# Editing a minibinder against general stress protein 26

The target is general stress protein 26 from Weissella.

Target sequence: MLENTEERQLMERYLRNSHVFNLATAVDNQPSNRFMFYFTPVEFNDTIYAVSPFDSRKLFEIEQNAQVSFATMPTRVDQGVVTSNTATATVSDRSIRDILPLIQAQIPNWEAIAGDVKDNFVVIEIKFQSAKIFGHQGITSL

Starting binder sequence: SKDDDEMIRRAAYVLVFKYGPKPGDTQETFIRKAEALLEELEKDPEARKEFKKLAPIILRDLLKS

Predicted starting complex, target first:
Amino acid sequence: MLENTEERQLMERYLRNSHVFNLATAVDNQPSNRFMFYFTPVEFNDTIYAVSPFDSRKLFEIEQNAQVSFATMPTRVDQGVVTSNTATATVSDRSIRDILPLIQAQIPNWEAIAGDVKDNFVVIEIKFQSAKIFGHQGITSL
Amino acid sequence: SKDDDEMIRRAAYVLVFKYGPKPGDTQETFIRKAEALLEELEKDPEARKEFKKLAPIILRDLLKS
Repeated sequence: MLENTEERQLMERYLRNSHVFNLATAVDNQPSNRFMFYFTPVEFNDTIYAVSPFDSRKLFEIEQNAQVSFATMPTRVDQGVVTSNTATATVSDRSIRDILPLIQAQIPNWEAIAGDVKDNFVVIEIKFQSAKIFGHQGITSL
Repeated sequence: SKDDDEMIRRAAYVLVFKYGPKPGDTQETFIRKAEALLEELEKDPEARKEFKKLAPIILRDLLKS
């Protein structure tokens, strides 16, 4: 996704107005999915973040197969879904501390909610090369 | 507080989207169910107080999923 177009601006708006997506992973032709928080960087460059405990099944799956798919969960009827089937997920060099402002902007009580396991989370980078947005105007490919 | 309002709102949406799907639901019906829940919580301080206890559990489950 290379251009700053109206469609790209709409996609970014949809990404920032939704805070949860369904992330699908697959190992050995066995798909799995779950809802997760995601976090959109202030300067968006086709990468979003998620967080996970370091010993989770999804991290094992991502290490075996970085190819993932996602669809966002919209929070308003006038907002659309962002989907991608061309995403890759990797464990980031960034720490929770590096993205803490993004986490706290969406989950103000992050520390209390994570509790005694808050130090066991890693950051997942999800980079996608293309997306579709589904809104009242129909489907747009980016 | 403002933080509590945001927590409750996010938990309501997670509850409806993750735990409440039924045949025939659409994006619009999911959003309306979540907003209806939030309206009920605004009208019922006792229910809001109980949901406020549940909300961090819902969000923690999502963080760990």

All structures and binding effects described here are computed predictions, not laboratory measurements.

## L62→W

Binder L62, in helix 3, packs against target V20, F35, M36 and F37. Is predicted binding enhanced by the L62→W variant?

Prediction: No, diminished. The variant cannot be placed confidently on the target, perhaps because tryptophan is too bulky for this site. The starting design remains the parent, meaning the best design so far.

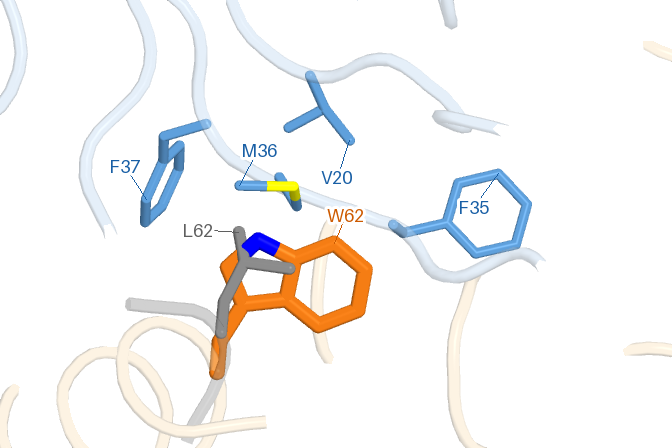
L62→W beside target V20, F35, M36 and F37, with the old side chain gray, the new one orange and target residues blue. The close-ups each come from a single predicted structure, whose polar contacts are dashed; some don't hold up in repeat predictions, and the text doesn't count them.

## L63→E

Binder L63 rests against target F37, W110, I113 and F121. Does L63→E weaken or strengthen the modelled association?

Prediction: Weakens it. No reliable bound arrangement emerges. Burying a carboxylate among these nonpolar residues would probably strip away its water without supplying a partner.

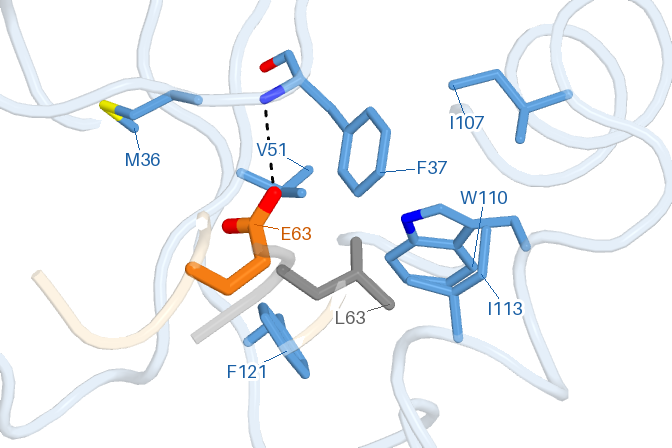
L63→E among target F37, W110, I113 and F121.

## F17→D

In helix 1, binder F17 touches target M73. Is complex formation predicted to be favoured or disfavoured by F17→D?

Prediction: Disfavoured. The binder's position becomes uncertain. Aromatic rings pair well with methionine, and a short, charged aspartate is likely a poor substitute.

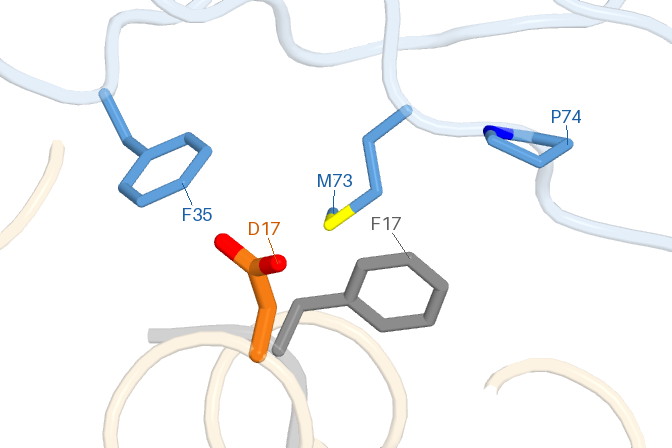
F17→D near target F35, M73 and P74.

## F17→R

This edit replaces the same binder ring, beside target M73, with arginine. Is the F17→R variant expected to be a stronger or weaker binder than the parent?

Prediction: Weaker. Its contacts cannot be assigned with confidence. Since both charges fare poorly, the loss of nonpolar packing seems to matter more than the sign.

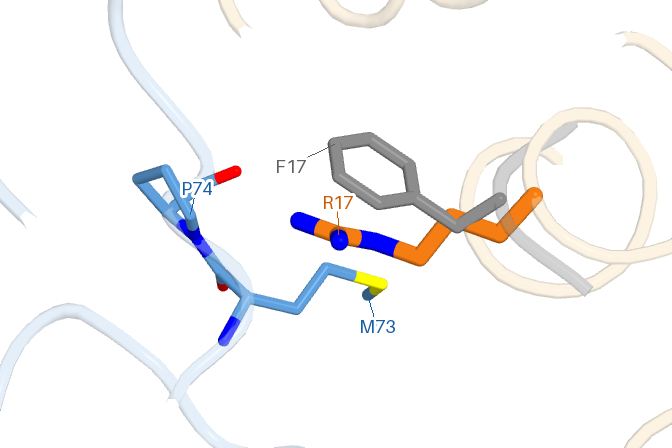
F17→R laid onto the parent's pose, with target M73 and P74.

## L62→Y

Tyrosine replaces the binder leucine that meets target V20, F35, M36 and F37. Is computed binding enhanced by L62→Y?

Prediction: No, diminished. The model finds no convincing placement. As with tryptophan, a rigid ring may fit badly here despite its aromatic neighbours.

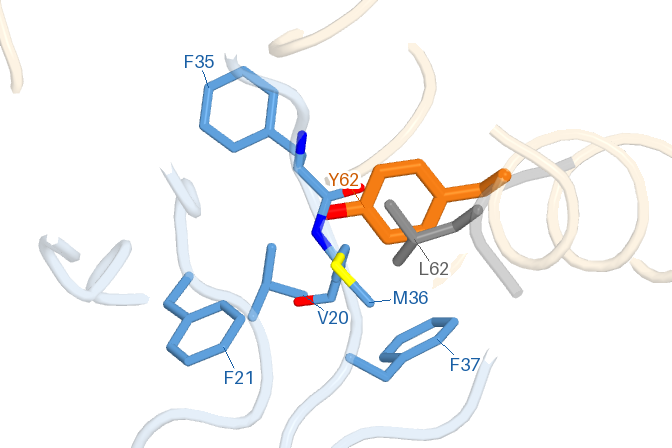
L62→Y beside target V20, F21, F35, M36 and F37.

## L62→R

Binder L62, lying on target V20 and F35 through F37, becomes arginine. Does this variant weaken or strengthen the predicted association?

Prediction: Weakens it. The complex is poorly defined, plausibly because this greasy patch offers little to stabilise a charged guanidinium group.

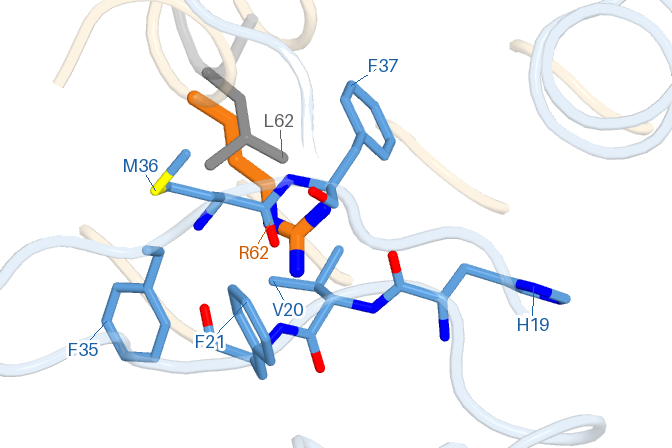
L62→R superimposed on the parent's pose, near target V20, F35, M36 and F37.

## L62→K

Lysine takes the place of binder L62 on that same nonpolar target patch. Is modelled complex formation favoured or disfavoured by L62→K?

Prediction: Disfavoured. Again, no dependable pose appears. Lysine's hydrocarbon stem probably cannot make up for burying its charged tip.

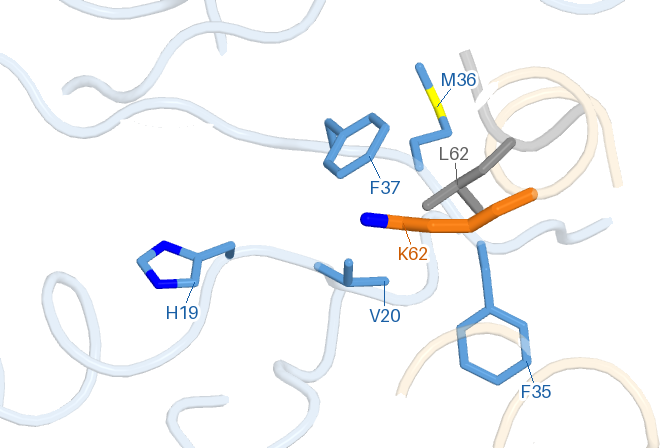
L62→K overlaid on the parent's pose, near target V20, F35, M36 and F37.

## L63→K

Here lysine replaces binder L63, which contacts target F37, W110, I113 and F121. Is the variant a stronger or weaker predicted binder than the parent?

Prediction: Weaker. Its placement is unresolved. Together with L63→E, this suggests a pocket that prefers hydrocarbon to either charge.

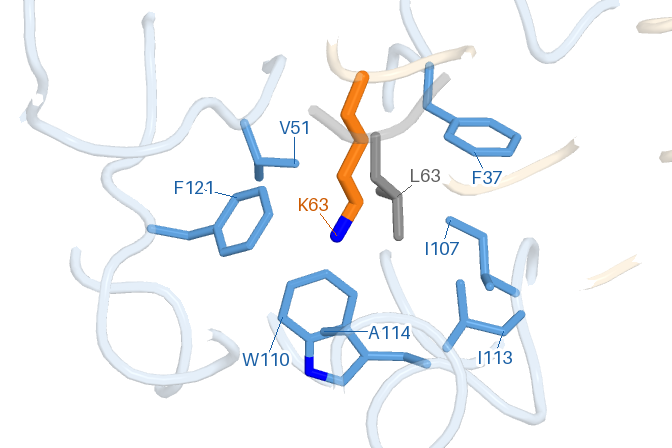
L63→K laid onto the parent's pose, among target F37, W110, I113 and F121.

## F17→L, E35→R and L63→K

Binder F17 touches target M73, binder E35 in helix 2 grazes target T75, and binder L63 occupies the pocket around target W110. Is predicted binding enhanced by these three edits?

Prediction: No, diminished. No trustworthy interface emerges. L63→K is unfavourable alone and could explain the result, so the other edits cannot be judged separately.

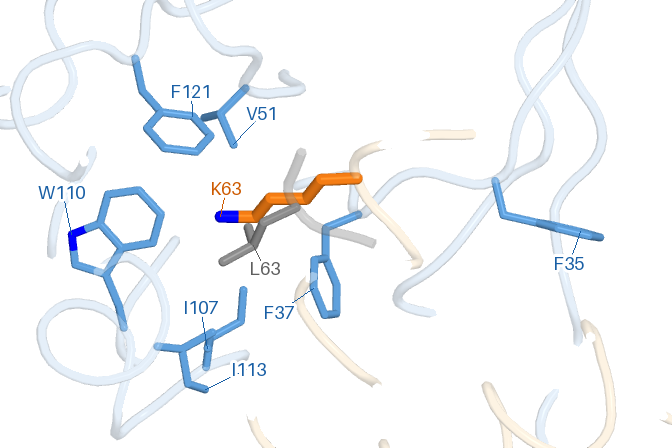
L63→K in this variant, overlaid on the parent's pose, with target F37, W110, I113 and F121.

## F17→V, R60→V and L62→E

Binder R60 leans on target I113 and hydrogen-bonds to the target backbone at I113 and A114. Binder F17 and L62 cover target M73 and the patch around F35, respectively. Does editing all three weaken or strengthen the computed association?

Prediction: Weakens it. The binding geometry is uncertain. A buried charge, lost hydrogen bonds and a missing ring could each contribute.

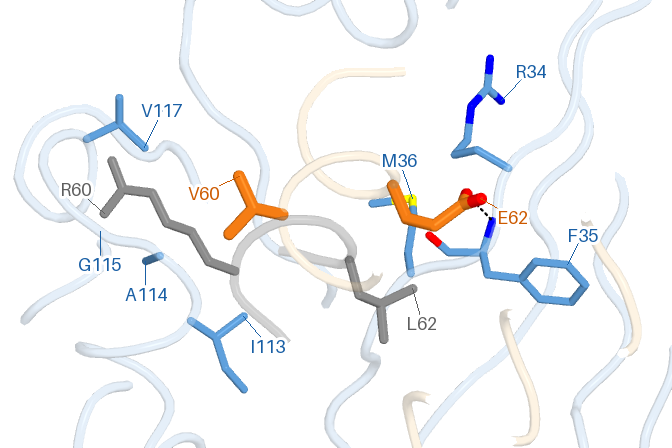
L62→E and R60→V with target R34, F35, M36, I113 and A114.

## F17→K

Lysine replaces binder F17 next to target M73. Is complex formation expected to be favoured or disfavoured by F17→K?

Prediction: Disfavoured. The model cannot settle on a placement. Aspartate, arginine and lysine all point to a likely need for nonpolar surface here.

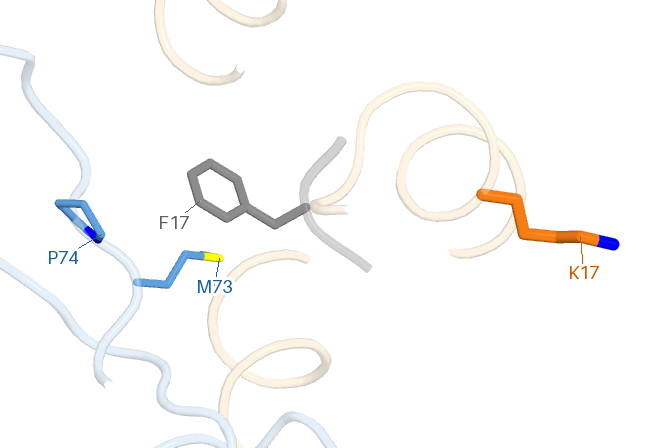
F17→K superimposed on the parent's pose, beside target M73 and P74.

## I31→A

Binder I31, in helix 2, packs against target P74 and V77. Is the I31→A variant predicted to be a stronger or weaker binder than the parent?

Prediction: Much stronger, and it becomes the parent. Binder A31 keeps only the contact with target V77. Elsewhere, binder D4 gains a hydrogen bond to target N109, binder M7 packs against that same residue, and binder R9 meets target T75. Binder R10 loses its contacts with target H19 and the Q106 backbone.

A smaller side chain may let the binder settle differently against this target loop, which would explain why contacts change as far away as helix 1.

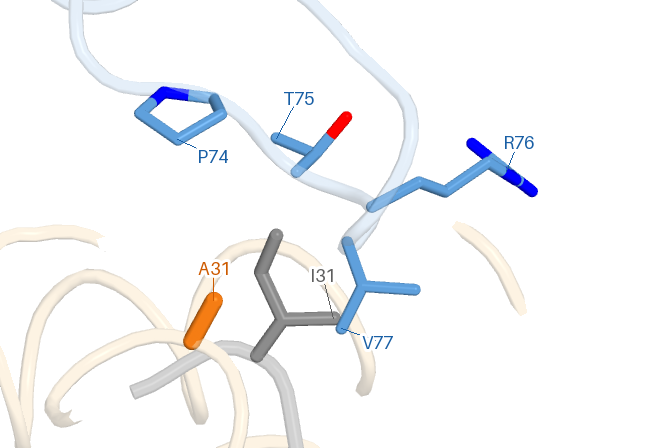
I31→A beside target P74, T75, R76 and V77.

## K64→Y

Binder K64, in helix 3, has no consistent contact with the target. Is modelled binding enhanced by K64→Y?

Prediction: Yes, enhanced. Binder Y64 packs against target P53 and F121, and its ring probably extends the nonpolar interface beside binder L63. The parent now carries I31→A and K64→Y.

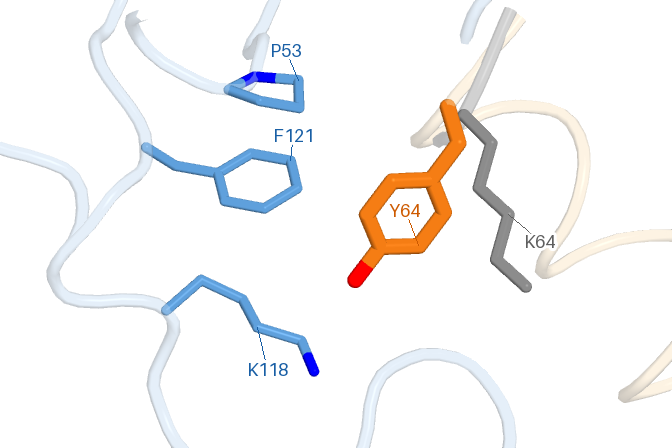
K64→Y near target P53, K118 and F121.

## Y64→F

This edit removes the hydroxyl from binder Y64, which lies against target P53 and F121. Does Y64→F weaken or strengthen the predicted association?

Prediction: Does neither. Phenylalanine retains both contacts, suggesting that the ring does the work and the hydroxyl adds little. The parent keeps Y64.

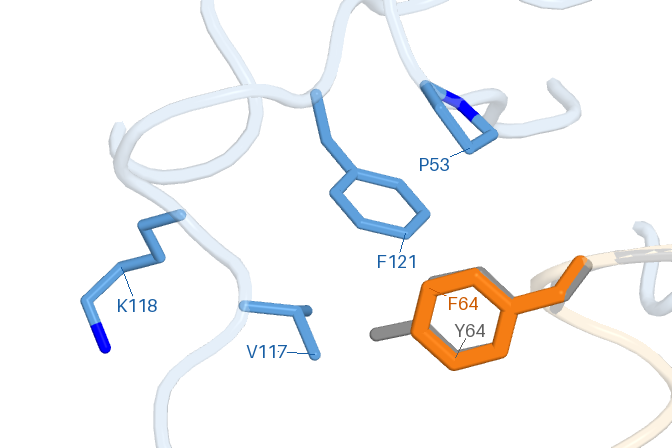
Y64→F near target P53, V117, K118 and F121.

## D3→F, P56→L and L62→M

Binder D3 touches target P108, binder P56 touches target I113, and binder L62 meets target V20, F35, M36 and F37. Is computed complex formation favoured or disfavoured by these edits?

Prediction: Strongly disfavoured, so the parent stands. Binder F3 still touches target P108, binder L56 adds target A112, and binder M62 loses target M36. Binder L63 and Y64 gain contacts around target I113, A114 and V117. However, binder D4 loses its hydrogen bond to target N109, and binder Y13 loses target R76 and the V77 backbone.

The gains along helix 3 may come at the expense of helix 1, though no single edit can be blamed.

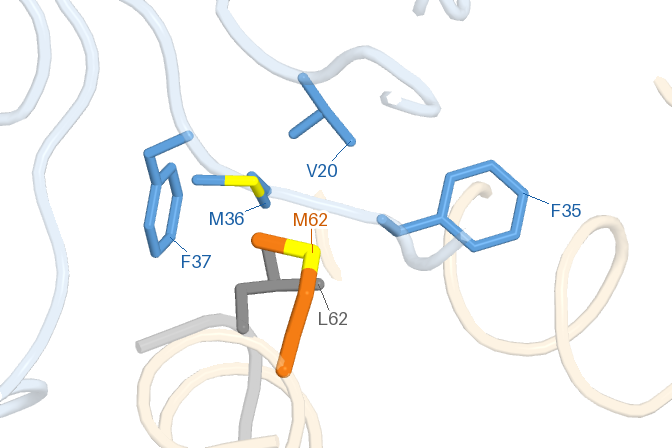
L62→M beside target V20, F35, M36 and F37.

## D4→Q, Y13→D and S65→E

Binder D4 hydrogen-bonds to target N109. Binder Y13 lies along target M73 through R76 and bonds to the V77 backbone. Binder S65 touches target R34 and makes hydrogen bonds with target K58 and the F35 backbone. Is this variant expected to bind more strongly or more weakly than the parent?

Prediction: Far more weakly, and the edits are dropped. No credible pose remains. Losing the broad tyrosine contact is a plausible cause, but its effect is not isolated.

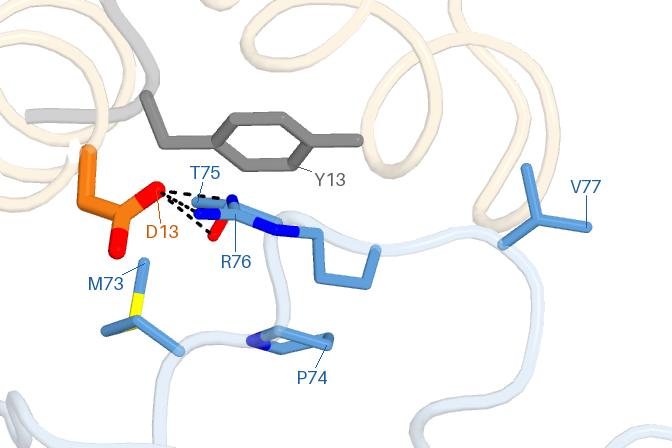
Y13→D beside target M73, P74, T75, R76 and V77.

## R32→E

Binder R32, in helix 2, only brushes target V77. Is predicted binding enhanced by R32→E?

Prediction: No, essentially unaltered. Glutamate makes the same glancing contact, so charge probably matters little at this peripheral position. The parent keeps R32.

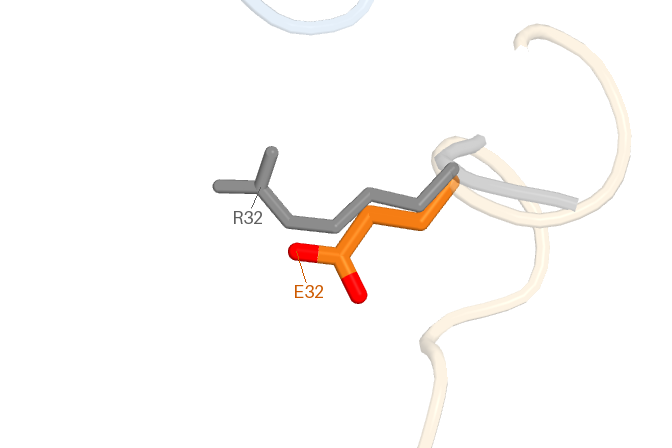
R32→E, with no target residue close enough to be drawn.

## Q27→I, F30→L and E40→K

In binder helix 2, Q27 just reaches target P74 and V81, while binder F30 and E40 make no lasting target contact. Do these edits weaken or strengthen the modelled association?

Prediction: They strengthen it, and all three are carried forward. Binder I27 now packs against target P74 and V81, whereas binder L30 and K40 stay out of the interface. The added nonpolar packing is a possible explanation, but no variant separates the three edits.

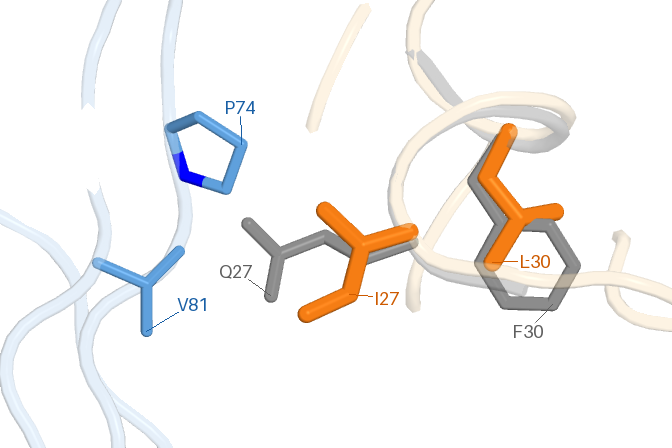
Q27→I and F30→L with target P74 and V81.

## The resulting design

The best design overall carries Q27→I, F30→L, I31→A, E40→K and K64→Y. It is predicted to bind far better than the starting design, and its interface is modelled with confidence.

Final binder sequence: SKDDDEMIRRAAYVLVFKYGPKPGDTIETLARKAEALLEKLEKDPEARKEFKKLAPIILRDLLYS

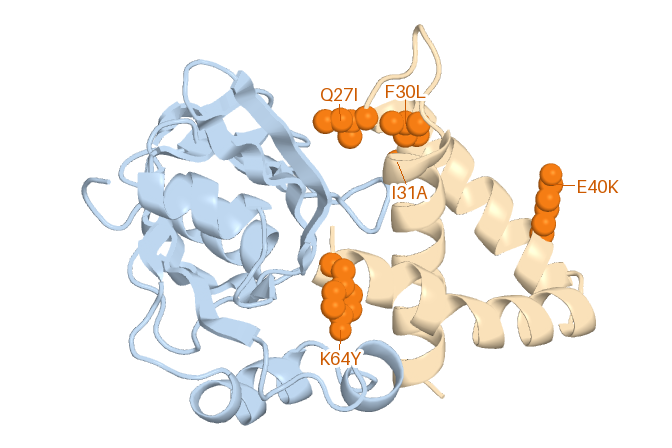
The whole final complex, with the target pale blue, the binder pale orange and side chains that differ from the start as orange spheres.

## What this target wants from a binder

The predictions favour a nonpolar face on binder helix 3. Leucine suits position 62, against target V20, F35, M36 and F37, and position 63, against target F37, W110 and F121. At binder position 64, either tyrosine or phenylalanine covers target P53 and F121.

Along the target loop from M73 to V77, they favour binder F17 and a small alanine at position 31. Binder Y13 and I27 also pack there, although both are tested only alongside other edits. Hydrogen bonds from binder D4, R9, Y13, R60 and S65, and a salt bridge from binder E6 to target R76, accompany this packing.

The predictions argue against charge at binder positions 17, 62 and 63, and against large rings at 62. Fit appears to count for more than bulk, since the largest predicted gain comes from shortening a side chain.